Aromatic Contacts, Acids and an Arginine-Rich Epitope: Substitutions in an Antibody Fv

The site considered here poses a mixed chemical problem. Several arginines spread positive charge across helices and a strand, an aspartate sits among them, and methionines and a tryptophan add greasy surface close by. A binder must answer charge with charge without giving up hydrophobic packing. The target is a DUF2218 domain-containing protein from Myxococcota, possibly a single domain of it, and the binder is an antibody Fv with heavy (HC) and light (LC) chains. Both the structures and the effects described here are computed from predicted complexes, not measured.

Target sequence: MQQAIIRYAGSYRYDHRAALDRALAVAREQIDLEDDLATLGGGWMRCFVMRGTTVTIELAIPAVAELRFAAAEVFETLSRTAIDGLVEGKIGEQYVDYYPAGADD

Starting Fv sequence: VH: QVQLQQSGPELVKPGASVKMSCKASGYTFTDSDIGWVKQRTGQGLEWIGEINPFLGMAYYNEKFKDKATLTADKSSNTAYMQLSSLTSEDSAVYFCARIDVDNGDLFDYWGQGTTVTVSS VL: DIELTQSPASLSASVGETVTITCRASGNIKGDLAWYQQKQGKSPQLLVYKASTLADGVPSRFSGSGSGTQYSLKINSLQPEDFGSYYCQHATTSKTVTFGGGTKLEIK

This is the structural model for those sequences.
């Protein structure tokens, strides 16, 4: 079975550490991707790396609707309370998804 | 007063596992990460990893990811490290320390250390 | 990953002397460097962070300096309680923490 891979990369910065922690907690509670992320070789800890008040994202998933919708929910949740940052999704060299900080659409 | 109180010394046999604790007081436990550092006798400091106690997310030095498991219990303000498949190379003092993430991930308060001795 | 190389590995000095310990990073760490003191049989203690900011309660005879890849800890007018080991430390953006190999400061 041939599948395209969508690769998300970027970061979000928050006003303080508690805001980052809460945003990630909400994203993890709403979306149960833990087993899928571990199967893809990353897991939450490797795909979402926290330093200071910033989370840096590197996530690769099959470009299938269920996983893309789950990823969209995660990034919409993270971007909603971030004060700066952006996550972009690519298939190959083509940008297909865009999640800037403060996006509540 | 920030304090990190570590569990007592451990004498264990090769192949066993050990779980040590680091109880935090004097600050809000979930506001800071807890890091773990290994020091063999007469040697330097070696970072094992750290845990975010609010999220339960841990980050490991690649060298230790198959050796150490980090957890935290928010209700008791306690971080834990379990070491598995012990060998003589694991004999060391193990420190926990609070990480100030706002100032460059520095270790601002340290526990007293837990000595692990692996002997047959 | 960033490697930190401390020198010298050991140093003998007398009370009242001034010593300098260095830490070289394998890449530009932009001043994100901390120094720790560890007395024999004790836990490390934070001395300096962000290259030059003294931690609370640290005597002013300690000073840190440096930028880019080269950093120093200077101890003016050594006191008996200053003897022990000193470590530099950096944390990378990929959540990797690195310590230098240490410098043992002994009484001459």
């Amino acid at each position: 079975m041939q599948q395209a891979i969508i690769r998300y990369a970027g970061s979000y910065r928050y006003d303080h550490r508690a805001a980052l922690d809460r945003a990630l907690a909400v994203a993890r509670e709403q979306i149960d991707l833990e087993d899928d992320l571990a199967t893809l070789g990353g897991g939450w800890m490797r795909c979402f790396v926290m330093r200071g008040t910033t989370v840096t994202i590197e996530l690769a998933i099959p470009a299938v609707a269920e996983l893309r919708f789950a990823a969209a929910e995660v990034f919409e949740t993270l971007s909603r309370t971030a004060i700066d940052g952006l996550v972009e999704g690519k298939i190959g060299e083509q940008y297909v998804d865009y999640y800037p900080a403060g996006a509540d659409d | 007063q920030v304090q990190l109180q570590q569990s007592g010394p451990e004498l264990v046999k090769p192949g066993a596992s050990v779980k040590m604790s680091c109880k935090a007081s004097g600050y809000t436990f979930t506001d800071s990460d807890i890091g773990w550092v290994k020091q063999r006798t007469g040697q330097g400091l070696e970072w094992i990893g750290e845990i975010n106690p609010f999220l339960g997310m841990a980050y490991y030095n690649e060298k230790f990811k198959d050796k150490a498991t980090l957890t935290a219990d928010k209700s008791s303000n306690t971080a834990y490290m379990q070491l598995s498949s012990l060998t003589s190379e694991d004999s060391a003092v193990y420190f926990c320390a609070r990480i100030d993430v706002d100032n460059g991930d520095l270790f601002d308060y340290w526990g007293q250390g837990t000595t692990v001795t692996v002997s047959s | 990953d960033i490697e930190l190389t401390q020198s010298p590995a050991s140093l003998s000095a007398s009370v009242g002397e001034t010593v300098t310990i260095t830490c070289r990073a394998s890449g530009n760490i932009k001043g994100d460097l901390a120094w720790y003191q560890q007395k024999q049989g004790k836990s490390p203690q934070l001395l300096v962070y962000k290259a030059s900011t003294l931690a609370d309660g640290v005597p002013s005879r300690f000073s840190g300096s440096g930028s880019g890849t080269q950093y120093s800890l200077k101890i003016n007018s050594l006191q008996p309680e200053d003897f022990g080991s000193y470590y530099c430390q950096h944390a990378t953006t990929s959540k990797t923490v690195t310590f230098g190999g240490g410098t043992k400061l002994e009484i001459k």

Residues are numbered sequentially along each chain. In the starting model, HC D33 forms a salt bridge with target R17, and HC N52 hydrogen-bonds to D21 and packs on M50. HC F54 lies against D21 and R22. HC L55 packs among D21, L24, A25 and M50, while its backbone hydrogen-bonds to R28. HC M57 covers R28, W44 and M45, and HC Y59 covers M45, V49 and M50 and bonds to the backbone of F48. In the third CDRs, HC V101 meets R17, HC D105 pairs with R51, the backbone of LC T92 bonds to R51, and LC K95 reaches the backbone of M50.

The first variant combines HC F54R with LC K95V, and its predicted affinity falls. F54 had packed on D21 and R22, and K95 had bonded to the backbone of M50; neither replacement is placed reliably by the model. Valine has no polar side-chain group to replace the lysine's bond, which may contribute, but the two effects cannot be separated. The parent sequence is unchanged.

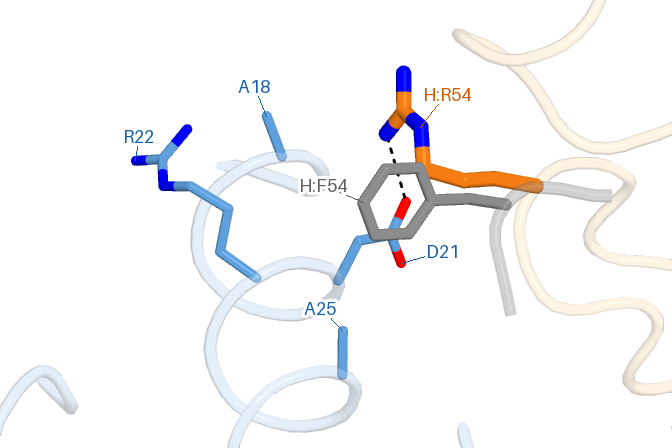
HC F54R beside target residues A18, D21, R22 and A25, with the old side chain in gray, the new one in orange and the target in blue. These views use one predicted model apiece and draw its polar contacts as dashes; the text goes by what most predictions agree on, which may be fewer bonds.

The next variant carries a single substitution, LC A91T, in the third light-chain CDR. It is predicted to improve binding. A91 had only grazed R51; the backbone of T91 now hydrogen-bonds to it. Nearby, LC D32 gains a salt bridge with R51, while HC D105 gives up its own and bonds to the backbone of G52 instead. The gain probably reflects this rearrangement around R51. A91T joins the parent sequence.

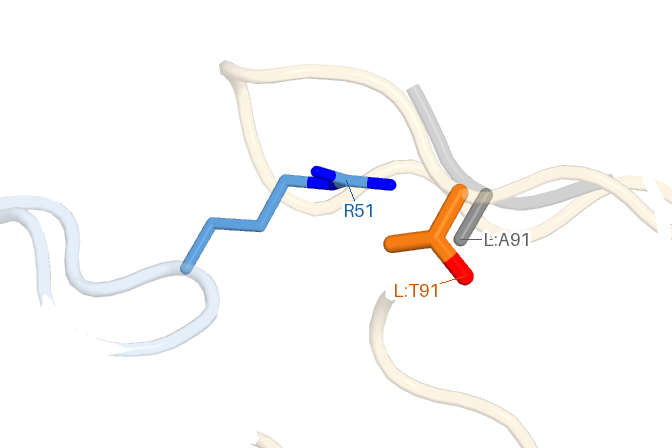
LC A91T beside target residue R51.

HC L55I, HC V101I and LC S94G are then introduced together, and predicted affinity falls sharply. L55 had packed on D21, L24, A25 and M50, V101 on R17 and G52, and S94 had lightly touched V49. The model no longer places any of them with confidence. Isoleucine is as greasy as leucine but branches differently, so shape may matter at position 55, though the trio hides which change is to blame. The parent sequence stands.

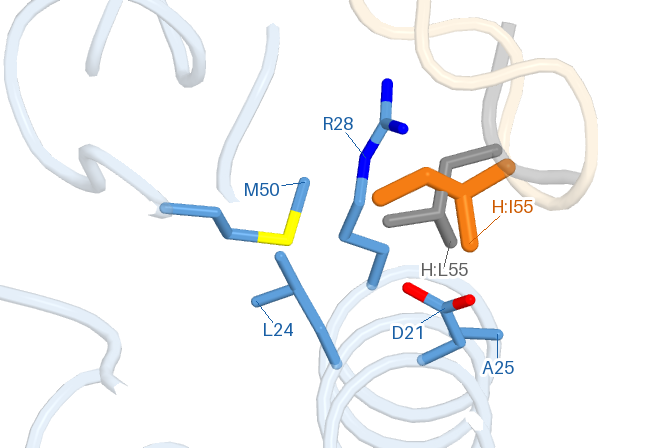
HC L55I beside target residues D21, L24, A25, R28 and M50.

Three neighbors in the second heavy-chain CDR change in the variant with HC M57I, HC A58F and HC Y59W, which is predicted to impair binding. I57 keeps R28 and M45 but loses L24 and W44. F58 gains packing on M45, which A58 had scarcely reached. W59 keeps M50 but loses its packing on M45 and V49, and exchanges its bonds to the backbones of F48 and M50 for one to that of M45. The added aromatic bulk seems not to repay the lost contacts. None of the three is kept.

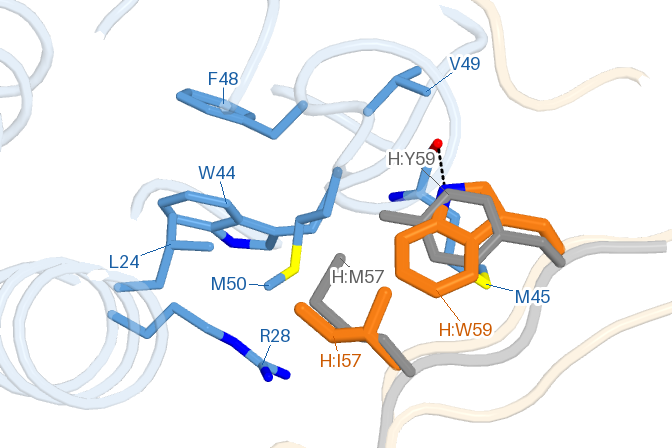
HC M57I and HC Y59W beside target residues L24, R28, W44, M45, F48, V49 and M50.

The pair HC A58I and HC D105G is predicted to be very harmful. D105 had packed on R51 and bonded to the backbone of G52, whereas A58 had made only slight contact with M45. Glycine has no side chain with which to do the aspartate's work, a likely part of the loss, although A58I may share in it. The parent sequence is retained.

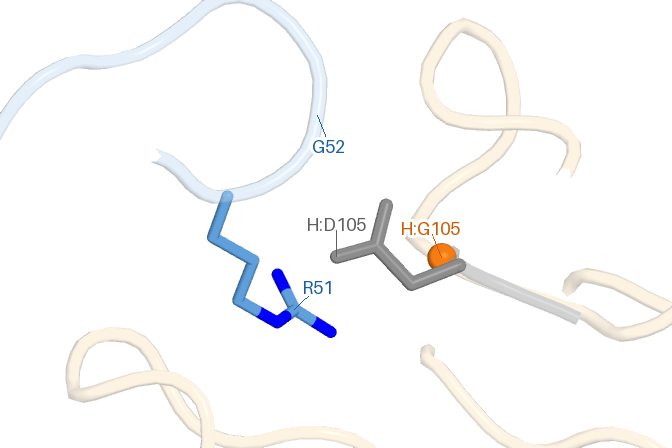
HC D105G beside target residues R51 and G52.

With HC D33N, HC D105Y and LC T92V combined, predicted affinity again drops steeply. The parent sequence has a salt bridge from D33 to R17, D105 contacts at R51 and G52, and a backbone bond from T92 to R51; no dependable placement emerges for the replacements. Two negative charges disappear opposite an arginine-rich surface, which plausibly weakens attraction, but no single substitution can be held responsible. All three are dropped.

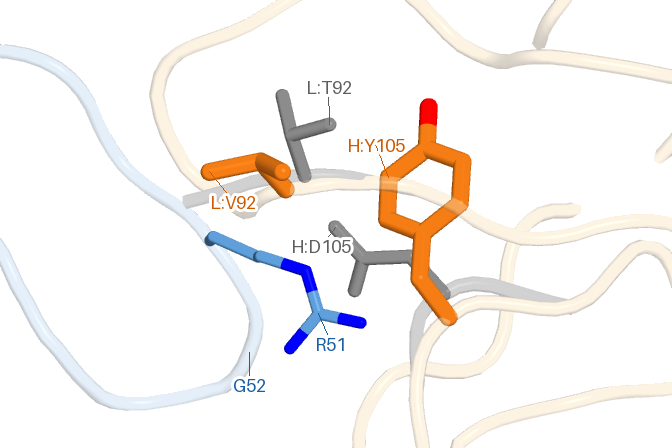
HC D105Y and LC T92V beside target residues R51 and G52, with the variant laid onto the earlier design's pose.

The variant with HC N52D, HC L106Q and LC T93G is predicted to be helpful. D52 keeps its packing on M50 and gains a salt bridge with R17, but trades the bond to D21 for a nearby like charge. Position 106 has no steady target contact before or after, and G93 only brushes R51. Elsewhere, HC E50 pairs with R51 and HC D102 engages H16 and the backbone of R17, while Y59 loses M45 and the light-chain bonds from D32 and T91 to R51 disappear. Extra acid-arginine pairing may help, though the credit remains shared. All three substitutions enter the parent sequence.

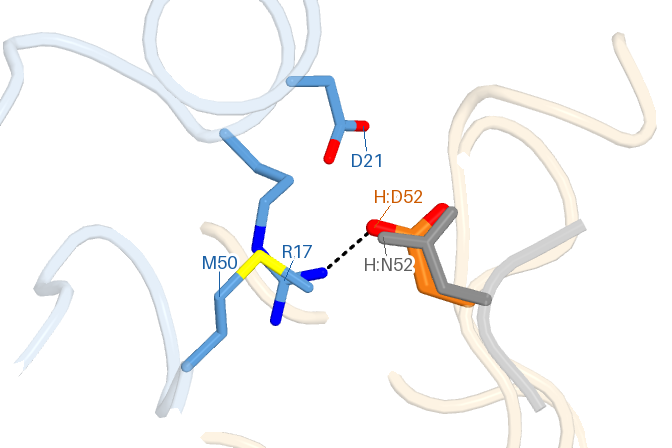
HC N52D beside target residues R17, D21 and M50.

HC A58N and HC D105E come next, and predicted affinity decreases. N58 touches M45 as lightly as alanine did. E105 actually gains packing on R51 and G52 and a bond to the backbone of G52, and the light-chain bonds from D32 and T91 to R51 return. Against this, E50 loses its salt bridge with R51. The contacts do not clearly account for the decline; glutamate keeps the charge but is longer than aspartate. The parent sequence remains in place.

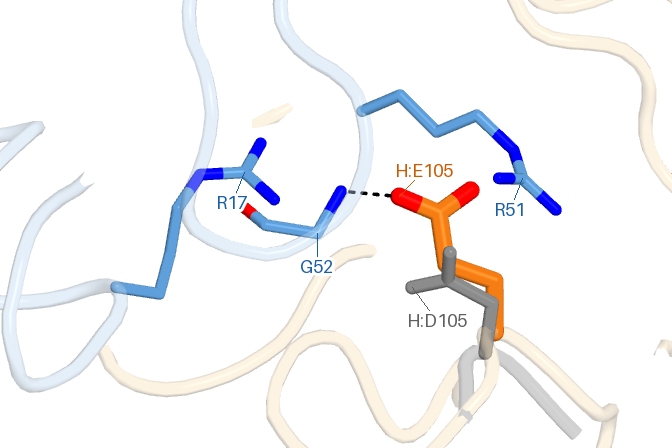
HC D105E beside target residues R17, R51 and G52.

In the light chain, K30N and T96P together are predicted to improve binding. K30 had no steady contact with the target, and neither does N30. T96 had brushed R51, but P96 does not, and T91 loses its packing there too. The listed contacts therefore offer no explanation for the gain. Both substitutions are carried forward.

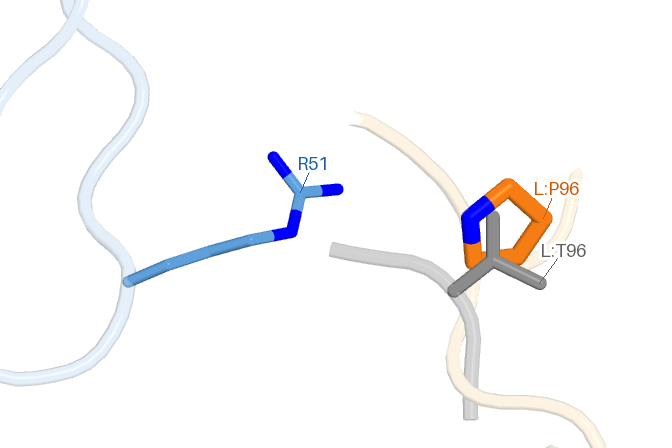
LC T96P beside target residue R51.

HC D33N, HC L55Y and HC D105G form a variant that is predicted to be severely harmful. The modelled pose shifts. N33 merely grazes R17 in place of the salt bridge, and G105 loses the bond to the backbone of G52. Y55 finds R17, L20, L24 and M50 and bonds to D21, but the leucine's contacts with A25 and R28 are gone. Losing two acids is a plausible cause, with the larger side chain at 55 another. The parent sequence does not change.

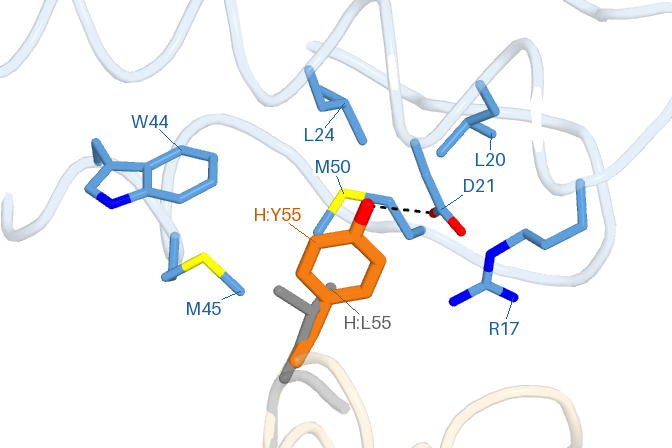
HC L55Y beside target residues R17, L20, D21, L24, W44, M45 and M50, with the old binder laid onto the new pose.

Substituting HC D33I, HC D52Y and HC L55W at once sends predicted affinity down by a large margin. D33 and D52 had both paired with R17, and L55 had packed on D21, L24, A25 and M50; the model gives no trustworthy position for the new side chains. Isoleucine and tyrosine carry no negative charge to offer R17, which probably matters, although W55 is also much bulkier than leucine. The substitutions are set aside.

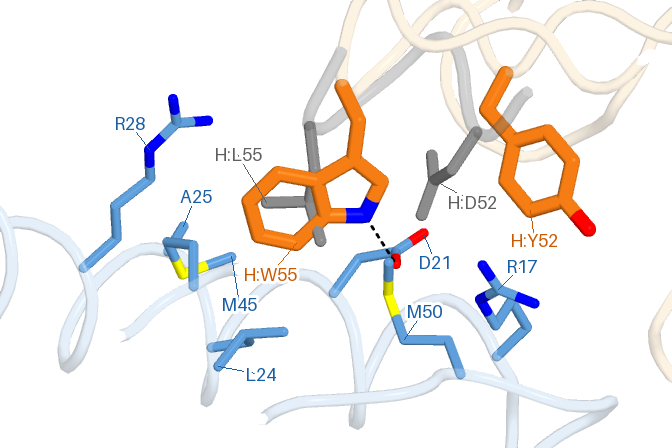
HC L55W and HC D52Y beside target residues R17, D21, L24, A25, R28, M45 and M50.

The combination of HC F54N, HC D105P and LC S94Y is also predicted to impair binding badly. F54 had packed on D21, D105 had bonded to the backbone of G52, and S94 had skimmed R51, yet none of the replacements settles into a credible pose. Proline lacks the acid group that D105 used, one possible reason among three changes. The parent sequence persists.

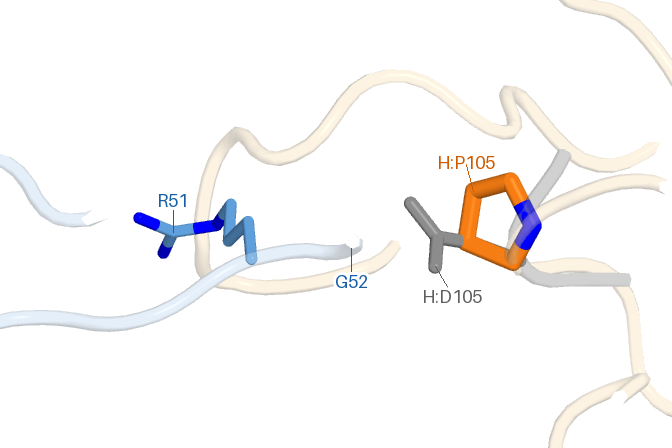
HC D105P beside target residues R51 and G52, with the variant laid onto the earlier design's pose.

HC M57I now appears alone, and is predicted to be harmless, with affinity about the same. Methionine had packed on R28, W44 and M45; isoleucine keeps only M45. Both side chains are hydrophobic, which may be enough here. Without a gain, M57 stays in the parent sequence.

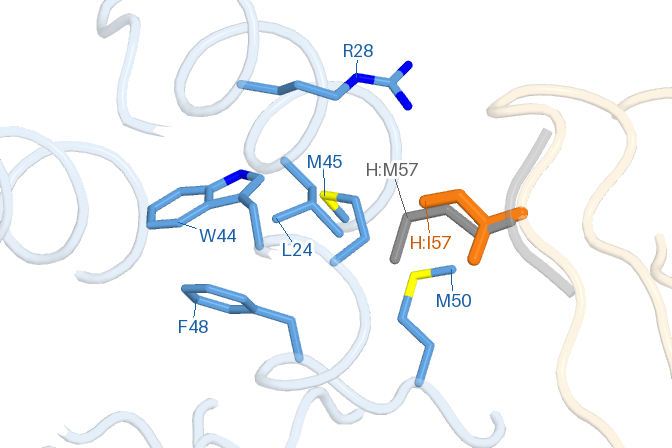
HC M57I beside target residues L24, R28, W44, M45, F48 and M50.

HC D52N, paired with LC V97I, leaves predicted affinity essentially level. N52 recovers a bond to D21 but gives up the salt bridge with R17 and the packing on M50. I97 gains packing on R51 and S94 reaches T56, while Y59 loses its bond to the backbone of M50. Gains and losses may roughly cancel. The parent sequence keeps D52 and V97.

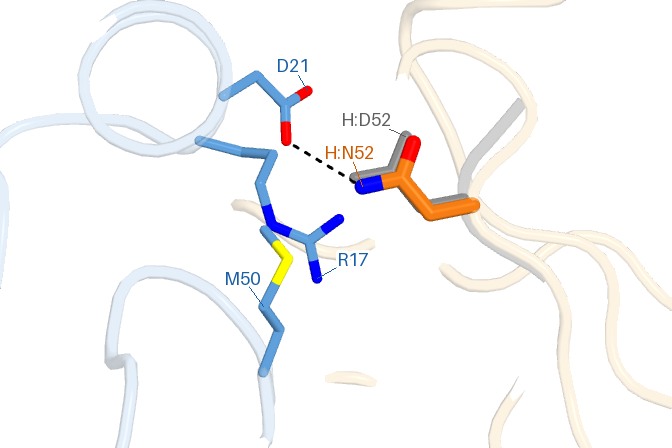
HC D52N beside target residues R17, D21 and M50.

HC L55K, LC G93Y and LC S94D together bring a large fall in predicted affinity. L55 had packed among D21, L24, A25 and M50, the backbone of G93 had bonded to R51, and S94 had touched R51 lightly; the model cannot place their successors with confidence. A charged lysine suits a largely greasy pocket poorly and would sit near R28, a likely but unisolated cause. The parent sequence is left as it was.

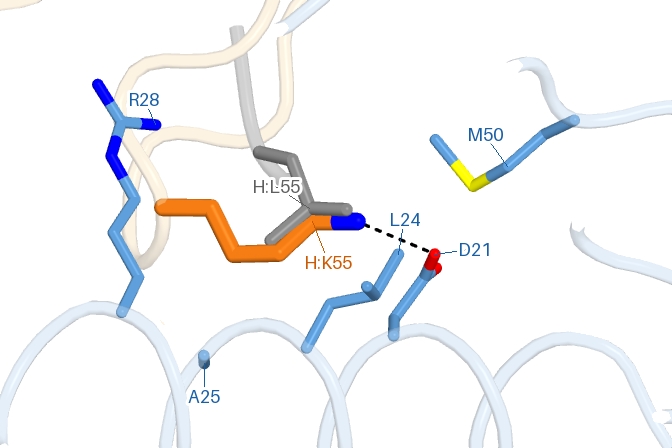
HC L55K beside target residues D21, L24, A25, R28 and M50.

The overall best is thus the parent sequence carrying HC N52D and L106Q with LC K30N, A91T, T93G and T96P. Its predicted affinity is far better than that of the starting Fv, and its modelled interface is moderately confident.

Final Fv sequence: VH: QVQLQQSGPELVKPGASVKMSCKASGYTFTDSDIGWVKQRTGQGLEWIGEIDPFLGMAYYNEKFKDKATLTADKSSNTAYMQLSSLTSEDSAVYFCARIDVDNGDQFDYWGQGTTVTVSS VL: DIELTQSPASLSASVGETVTITCRASGNINGDLAWYQQKQGKSPQLLVYKASTLADGVPSRFSGSGSGTQYSLKINSLQPEDFGSYYCQHTTGSKPVTFGGGTKLEIK

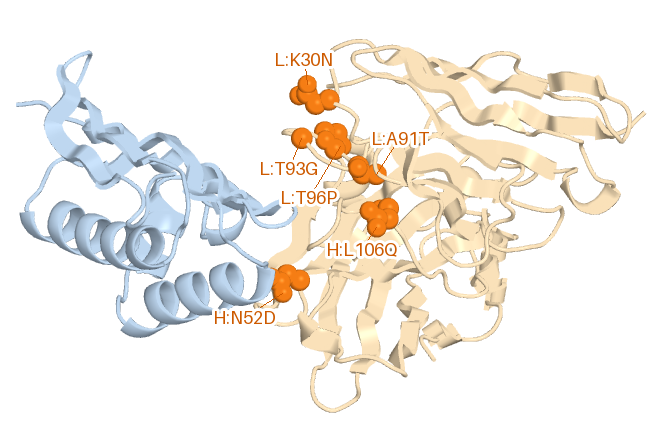
The whole final complex, with the target in pale blue, the binder in pale orange and the side chains that differ from the start as orange spheres.

For this target, the predictions favor acids facing the arginines and compact hydrophobic packing beside them. HC D33, opposite R17, and HC D105, beside R51 and G52, are best left as aspartate: every variant that changes either one scores lower, even with glutamate at 105, though always alongside other substitutions. HC 52 accepts asparagine or aspartate, but the variant with tyrosine fares badly. HC L55 appears to want leucine itself, since variants with isoleucine, tyrosine, tryptophan or lysine all lose heavily, again in combination. An aromatic at HC 54 and tyrosine at HC 59 are the safer choices, while HC 57 tolerates isoleucine when changed alone. In the light chain, threonine at 91 is the one gain isolated to a single substitution, and glycine at 93 is compatible with the best design. What to avoid, on this evidence, is removing acids near R17 and R51, or placing bulk or positive charge at HC 55.